A binder to this site on an ester cyclase from Virgibacillus had to cover methionines and aromatic rings while also satisfying the carboxylates and hydroxyls among them. Here a nanobody was mutated against that mixed surface. All structures and changes in binding below came from computation, and none from measurement.

Target sequence: MIQKHEKLYDNWMAIWNGDFRKIPDMIHKDFVGHWPDHDVEGIFGLEEAVKMGRAYFYDIRFEPVIPPICDGNRLSGYWKMTAHYLGNMEDAKADKGTPVIFKGMDILVFEDGKCMEYYVISDTMSLMKQLQIG

Starting nanobody: QVQLQESGGGLVQAGGSLRLSCAASGSNFRRYRYGWYRQAPGKQRELVAVINGGDTTYADSVKGRFTISRDNAKNTVYLQMDSLRPEDTAVYYCNAFGISSFFGIYWGQGTQVTVSS

The two are predicted to dock like this:
């Protein structure tokens, strides 16, 4: 029991690390993810968002910075992505291979044992500066 | 944020051609990667083509028949669909993804393509 929410969050990290096999077991078919300026809907939307985000980088590693916390049906974590830039954004001046660190916090809301709703805030400005965007 | 508007769908006979357009408004057009997806009735939405800078990628089912392109001056992404088949019948969606929206996807409302035998 003490490890259950930590394992759930590790599975969430595994999805972002490219293990899409976790999605059917963990993610509700009616999932809605709330990014600051748009929503991501359903299992298809989540998988596409992850794939598209990963397509800018290689050697991608998502992991919790500290153990996640749980209160009732809500699971929250402070996560970190480390990666190397692929050099494939037209607006970015950073070289291919530039190491990046990207951090954020999120809340996963569970219903019927699966994540139904998701909220995230992340330090996008820091990542844009590291990639030399704009 | 970006807003996407598809156009150019319609009814066409097998072997025919259509050109879909996706007009983007809002933020810097060049900052986004663009794609075309399609969804046939009762099926999951699937990738058709992606353009990222000068690089293009196509689903195996459309290679050699479809061409994705973009016009930075008009803030528009195109899908040229040639040698159309009845199995290409679907609602076609444009999407945009950029680092500023960060792992999020903007979608258009879709445009219907119907290919008759």
């Amino acid at each position: 029991m003490i490890q259950k929410h930590e394992k759930l969050y590790d599975n969430w990290m595994a999805i972002w690390n490219g293990d899409f096999r976790k999605i059917p077991d963990m993610i509700h078919k009616d999932f809605v993810g709330h990014w600051p300026d748009h929503d991501v809907e359903g299992i298809f939307g989540l998988e596409e968002a992850v794939k598209m985000g990963r397509a800018y980088f290689y050697d991608i590693r998502f992991e919790p910075v500290i153990p996640p916390i749980c209160d009732g049906n809500r699971l929250s974590g402070y996560w970190k992505m480390t990666a190397h830039y692929l050099g494939n954004m037209e607006d970015a001046k950073a070289d291919k291979g530039t190491p990046v660190i990207f951090k954020g916090m999120d809340i996963l809301v569970f219903e019927d044992g699966k994540c139904m709703e998701y909220y995230v805030i992340s330090d996008t400005m820091s990542l844009m500066k590291q990639l030399q965007i704009g | 944020q970006v807003q996407l508007q598809e156009s150019g769908g319609g009814l066409v006979q097998a072997g025919g051609s259509l050109r879909l357009s996706c007009a983007a408004s809002g933020s810097n057009f060049r900052r986004y990667r663009y794609g075309w997806y399609r969804q046939a009735p009762g099926k999951q939405r699937e990738l058709v083509a992606v353009i990222n800078g000068g690089d293009t990628t196509y689903a195996d089912s459309v290679k050699g028949r479809f061409t994705i392109s973009r016009d930075n001056a008009k803030n528009t992404v195109y899908l040229q669909m040639d040698s159309l088949r009845p199995e290409d019948t679907a609602v076609y969606y444009c999407n945009a993804f950029g680092i500023s929206s960060f792992f999020g996807i903007y979608w258009g409302q879709g445009t219907q393509v119907t290919v008759s035998s």

Numbering ran sequentially along each chain, without an antibody scheme. In the starting design, the binder's R30 and R70 formed salt bridges with target E90, and its R31 with target D91. CDR3 supplied much of the nonpolar contact, while framework residues Y37, R45 and W107 covered target F44. Each variant was made from and compared with the reference, meaning the best design up to that point.

The variant R30→L/I99→F/F103→K was predicted to weaken binding greatly. Binder R30 had paired with target E90, I99 had nestled among target F57, M89, L127 and I133, and F103 had touched target W16 and G53. No reliable pose emerged, but losing a salt bridge and putting charge in a nonpolar spot were plausible costs.

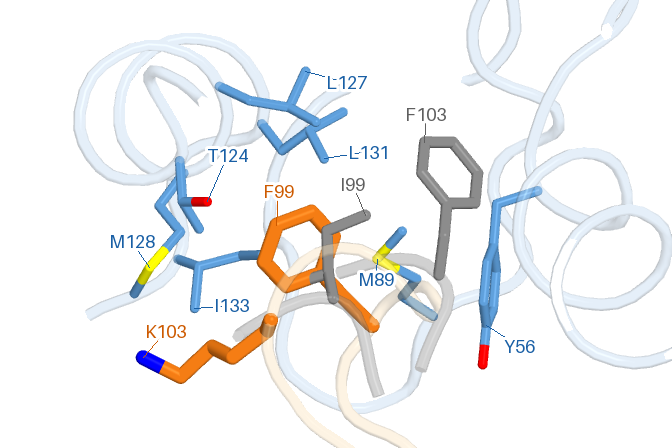
I99→F and F103→K, with old side chains in gray, new ones in orange and target residues, including Y56, M89 and L127, in blue. Throughout, dashed lines are the polar contacts of just the one model drawn; a bond that most other predictions lack is treated as absent in the text.

R30→N/N52→L/G104→A was expected to hurt. It removed the charge facing target E90 and the CDR2 amide that hydrogen-bonded to the backbone of target N88, a bond that leucine's side chain cannot make. Where the new residues settled was uncertain.

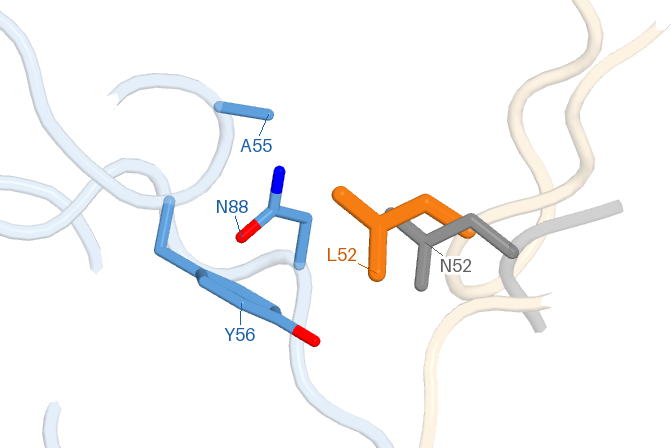
N52→L beside target A55, Y56 and N88.

Reduced affinity was expected from R31→D/F103→W/G104→V/I105→M. Aspartate replaced the arginine paired with target D91, probably turning attraction into repulsion. The three CDR3 mutations may also have mattered, but the complex could not be modelled with confidence.

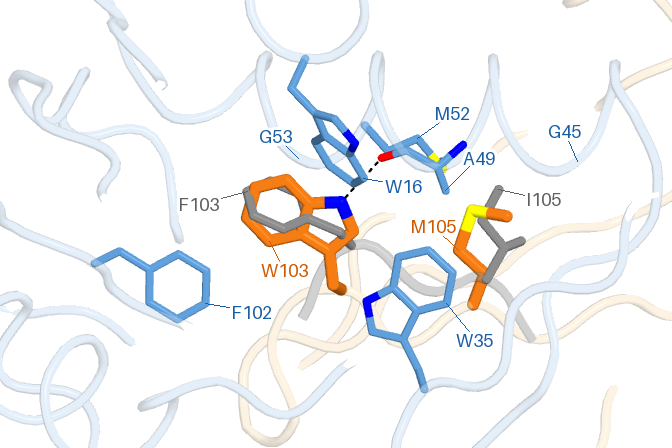
F103→W and I105→M with target W16, W35, A49 and M52.

G53→Y/G98→Q/F102→M was predicted to weaken binding sharply. The two binder glycines had only grazed target E90 and Y56, respectively, and binder F102 had rested against the target's own F102. With no dependable pose, crowding at the former glycines remained a guess.

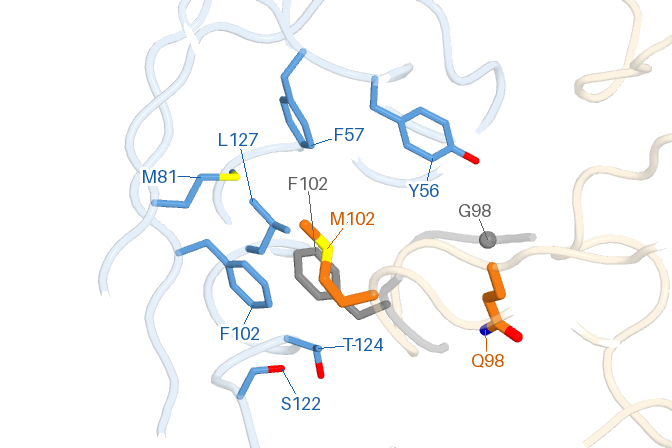
F102→M and G98→Q near target Y56, F57 and F102.

The mutations R33→L/N52→S/F97→L/G98→D were expected to reduce affinity. Binder R33 and F97 had both lain across target M52 and Y56, and leucines might have covered that helix less fully. The model left their placement unresolved.

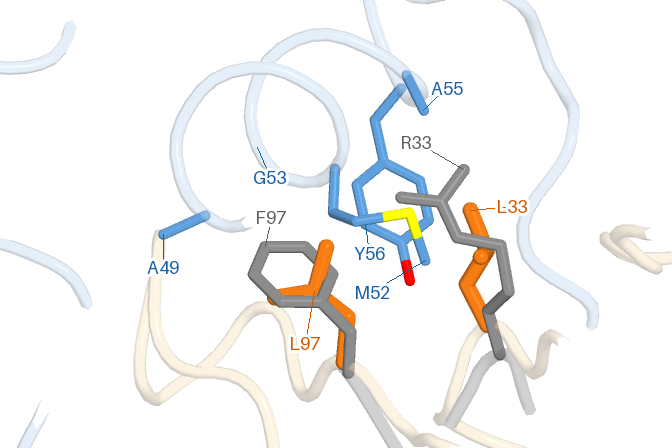
F97→L and R33→L alongside target M52, G53 and Y56.

N52→V/F97→L/G104→V was expected to hurt badly. It gave up the amide bonded to target N88 and the ring over target M52, G53 and Y56. Valine may also have strained CDR3 where glycine had allowed flexibility, though no trustworthy structure showed this.

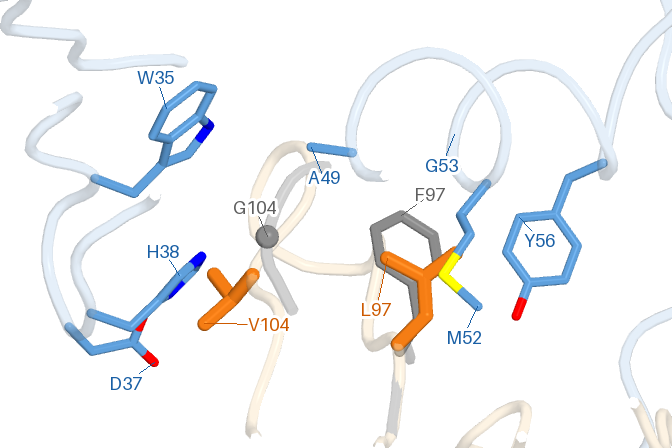
F97→L and G104→V laid onto the reference pose, with target H38, M52 and Y56.

For R31→T/F103→Y/G104→A, the prediction was weaker binding. Threonine could not keep the salt bridge to target D91, and tyrosine added a hydroxyl to a ring that had sat against target W16. The pose was too uncertain to separate these effects from that of the alanine.

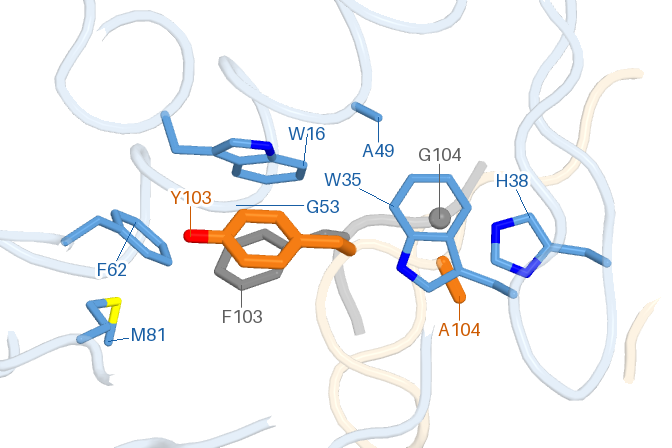
F103→Y and G104→A among target W16, W35 and H38.

R31→K/F102→D/I105→P was predicted to strengthen binding greatly, and it became the reference. Binder K31 still touched target D91, though without the salt bridge. D102 exchanged a backbone hydrogen bond to target W35 and contact with target F102 for hydrogen bonds to target S122 and T124. P105 lost the isoleucine's backbone bond to target H38 and sat against target A49 and M52.

Elsewhere in the loop, S100 gained contact with target F102 and a hydrogen bond to target T124, while S101 met target W35. A carboxylate suits hydroxyl partners, and proline may have steadied the loop, but no single mutation could be credited.

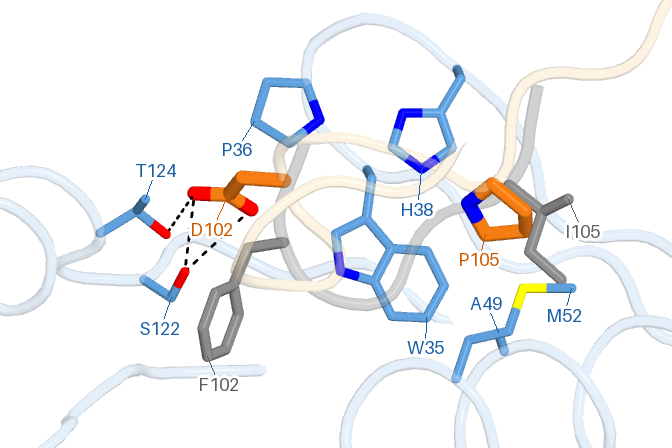
F102→D and I105→P with target A49, M52, S122 and T124.

A large drop in affinity was expected for R30→S/R33→K/S101→D/D102→F. Restoring phenylalanine removed the side chain bonded to target S122 and T124, and serine at binder position 30 offered no charge to target E90. Either loss could have contributed, although the bound arrangement was unclear.

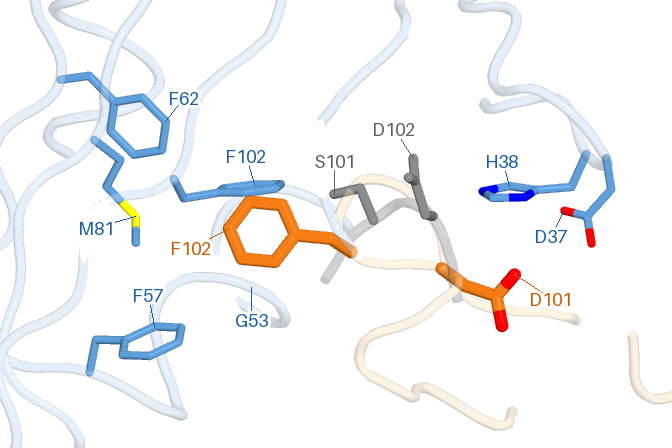
D102→F and S101→D superimposed on the reference pose, near target D37, H38 and F102.

K31→R/N52→Q/G98→S/S101→D was predicted to weaken binding. Binder R31 regained its salt bridge to target D91, but Q52 lay against target Y56 and N88 without the former hydrogen bond. S98 lost the backbone bond to target Y56, and D101 merely brushed target H38, where serine had bonded to it and touched target W35. These losses apparently outweighed the gains.

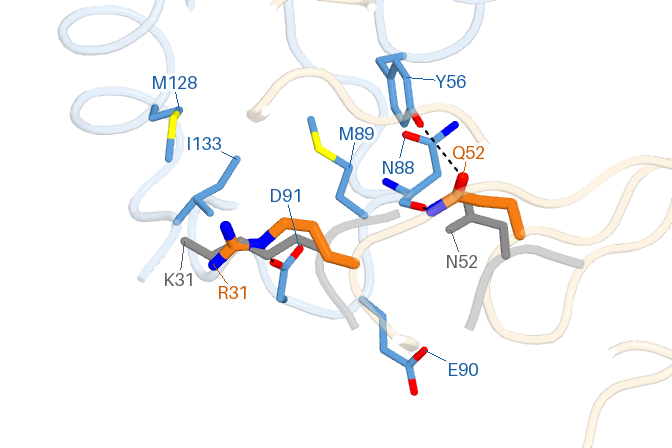
K31→R and N52→Q beside target Y56, N88 and D91.

G53→E/F97→V/G98→S/F103→N was expected to hurt severely. It stripped two rings from CDR3: F97 from the helix around target M52, and F103 from target T124 and M128, its partners in this reference. It also introduced an acid near target E90. Lost nonpolar burial and repulsion were possible causes, with no firm pose to confirm them.

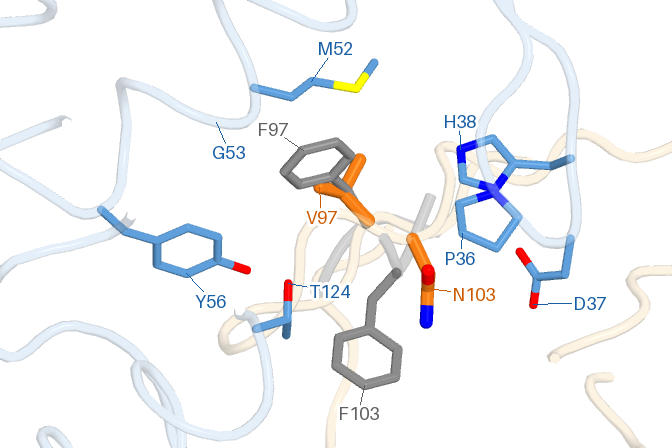
F97→V and F103→N placed on the reference pose, with target M52, Y56 and T124.

Y32→F/G98→S/S101→E/D102→N was expected to enhance affinity and was carried forward as the reference. Binder N102 left target S122 and T124 to hydrogen-bond with target D37, a partner better suited to an amide than to another acid. S100 gained a hydrogen bond to target D91 and contacts with target M128 and I133. Binder position 32 had no lasting contact before or after, and positions 98 and 101 lost theirs, so the benefit may have come from a resettling of the loop.

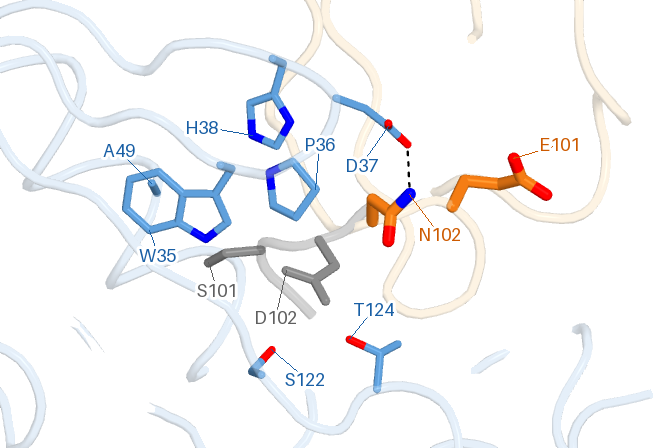
D102→N and S101→E near target D37, H38, S122 and T124.

For N52→R/G104→H/Y106→K, much weaker binding was predicted. Binder R52 and H104 still touched target N88 and H38, respectively, but lost their predecessors' hydrogen bonds to them. K106 did not keep the tyrosine's contact with target H38. New contacts from binder F103 and P105 seemed not to compensate.

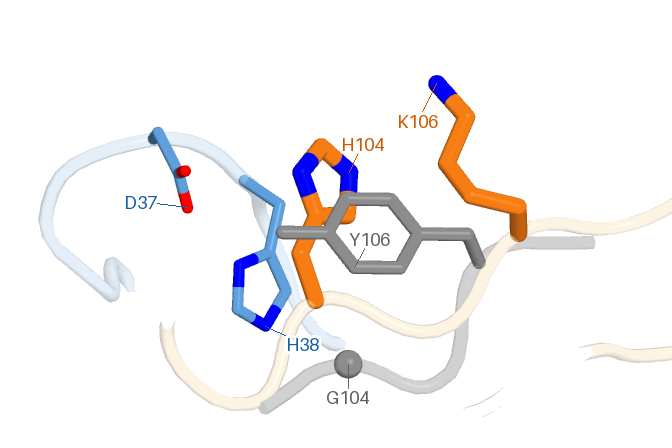
G104→H and Y106→K beside target D37 and H38.

I99→E/S100→T/F103→L/P105→T was expected to hurt a great deal. Binder I99 had been surrounded by target Y56, F57, M89 and L127, where a carboxylate would probably be costly to bury. The variant also replaced the serine bonded to target D91, the ring against target F102 and the proline on target A49 and M52. Its own contacts could not be established.

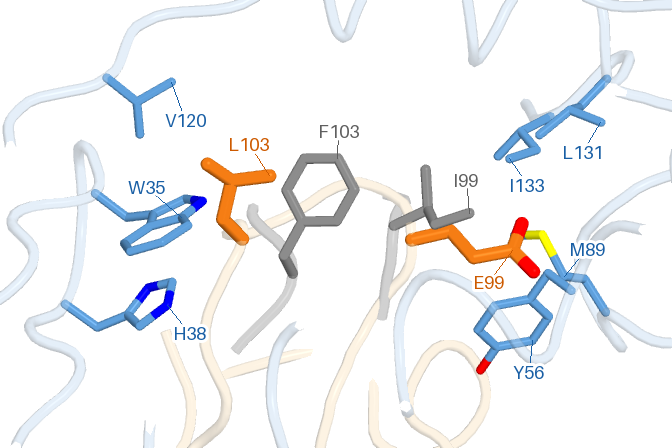
I99→E and F103→L overlaid on the reference pose, with target W35, Y56, M89 and I133.

Y34→W/N52→Q/N102→Q/P105→F was expected to reduce affinity. Binder W34, like the tyrosine before it, made no stable contact. Q52 kept the bond to target N88 and added one to target Y56, while F105 spread over target H38, E48, A49 and M52. However, Q102 lost the hydrogen bond to target D37, and binder G104 and Y106 let go of target H38, which may have cost more than the added contacts returned.

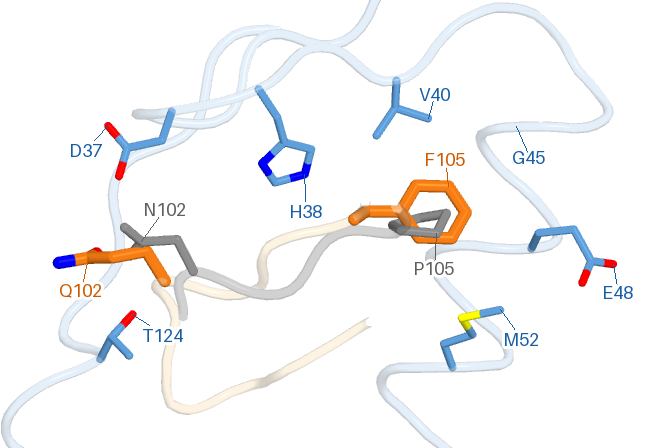
P105→F and N102→Q near target D37, H38, E48 and M52.

The best design overall carried R31→K/Y32→F/G98→S/S101→E/F102→N/I105→P. It was predicted to bind far more strongly than the start, and its interface was modelled with confidence.

Final nanobody: QVQLQESGGGLVQAGGSLRLSCAASGSNFRKFRYGWYRQAPGKQRELVAVINGGDTTYADSVKGRFTISRDNAKNTVYLQMDSLRPEDTAVYYCNAFSISENFGPYWGQGTQVTVSS

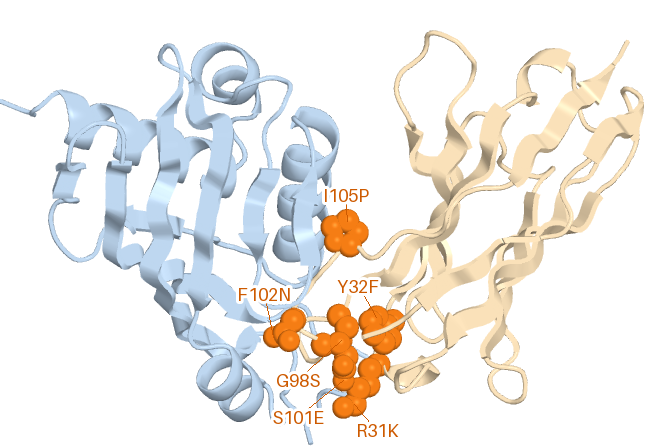
The whole final complex, with the target in pale blue, the binder in pale orange and the side chains that differ from the start as orange spheres.

The predictions favored a nonpolar core in the binder's CDR3: F97 on target M52 and Y56, I99 among target F57, M89 and L127, F103 against target F102, and P105 on target A49 and M52. Around it they favored short polar side chains, with binder N52 bonded to the backbone of target N88, S100 to target D91 and N102 to target D37. Basic residues at binder positions 30, 31 and 70 faced target E90 and D91, binder G104 and Y106 held target H38, and the unchanged framework covered target F44.

The predictions disfavored charge in the nonpolar core, smaller side chains at binder position 97, acids at positions 31 or 53, and any tested replacement of binder R30, N52, F103 or G104. Because every variant combined several mutations, each of these preferences remained an inference.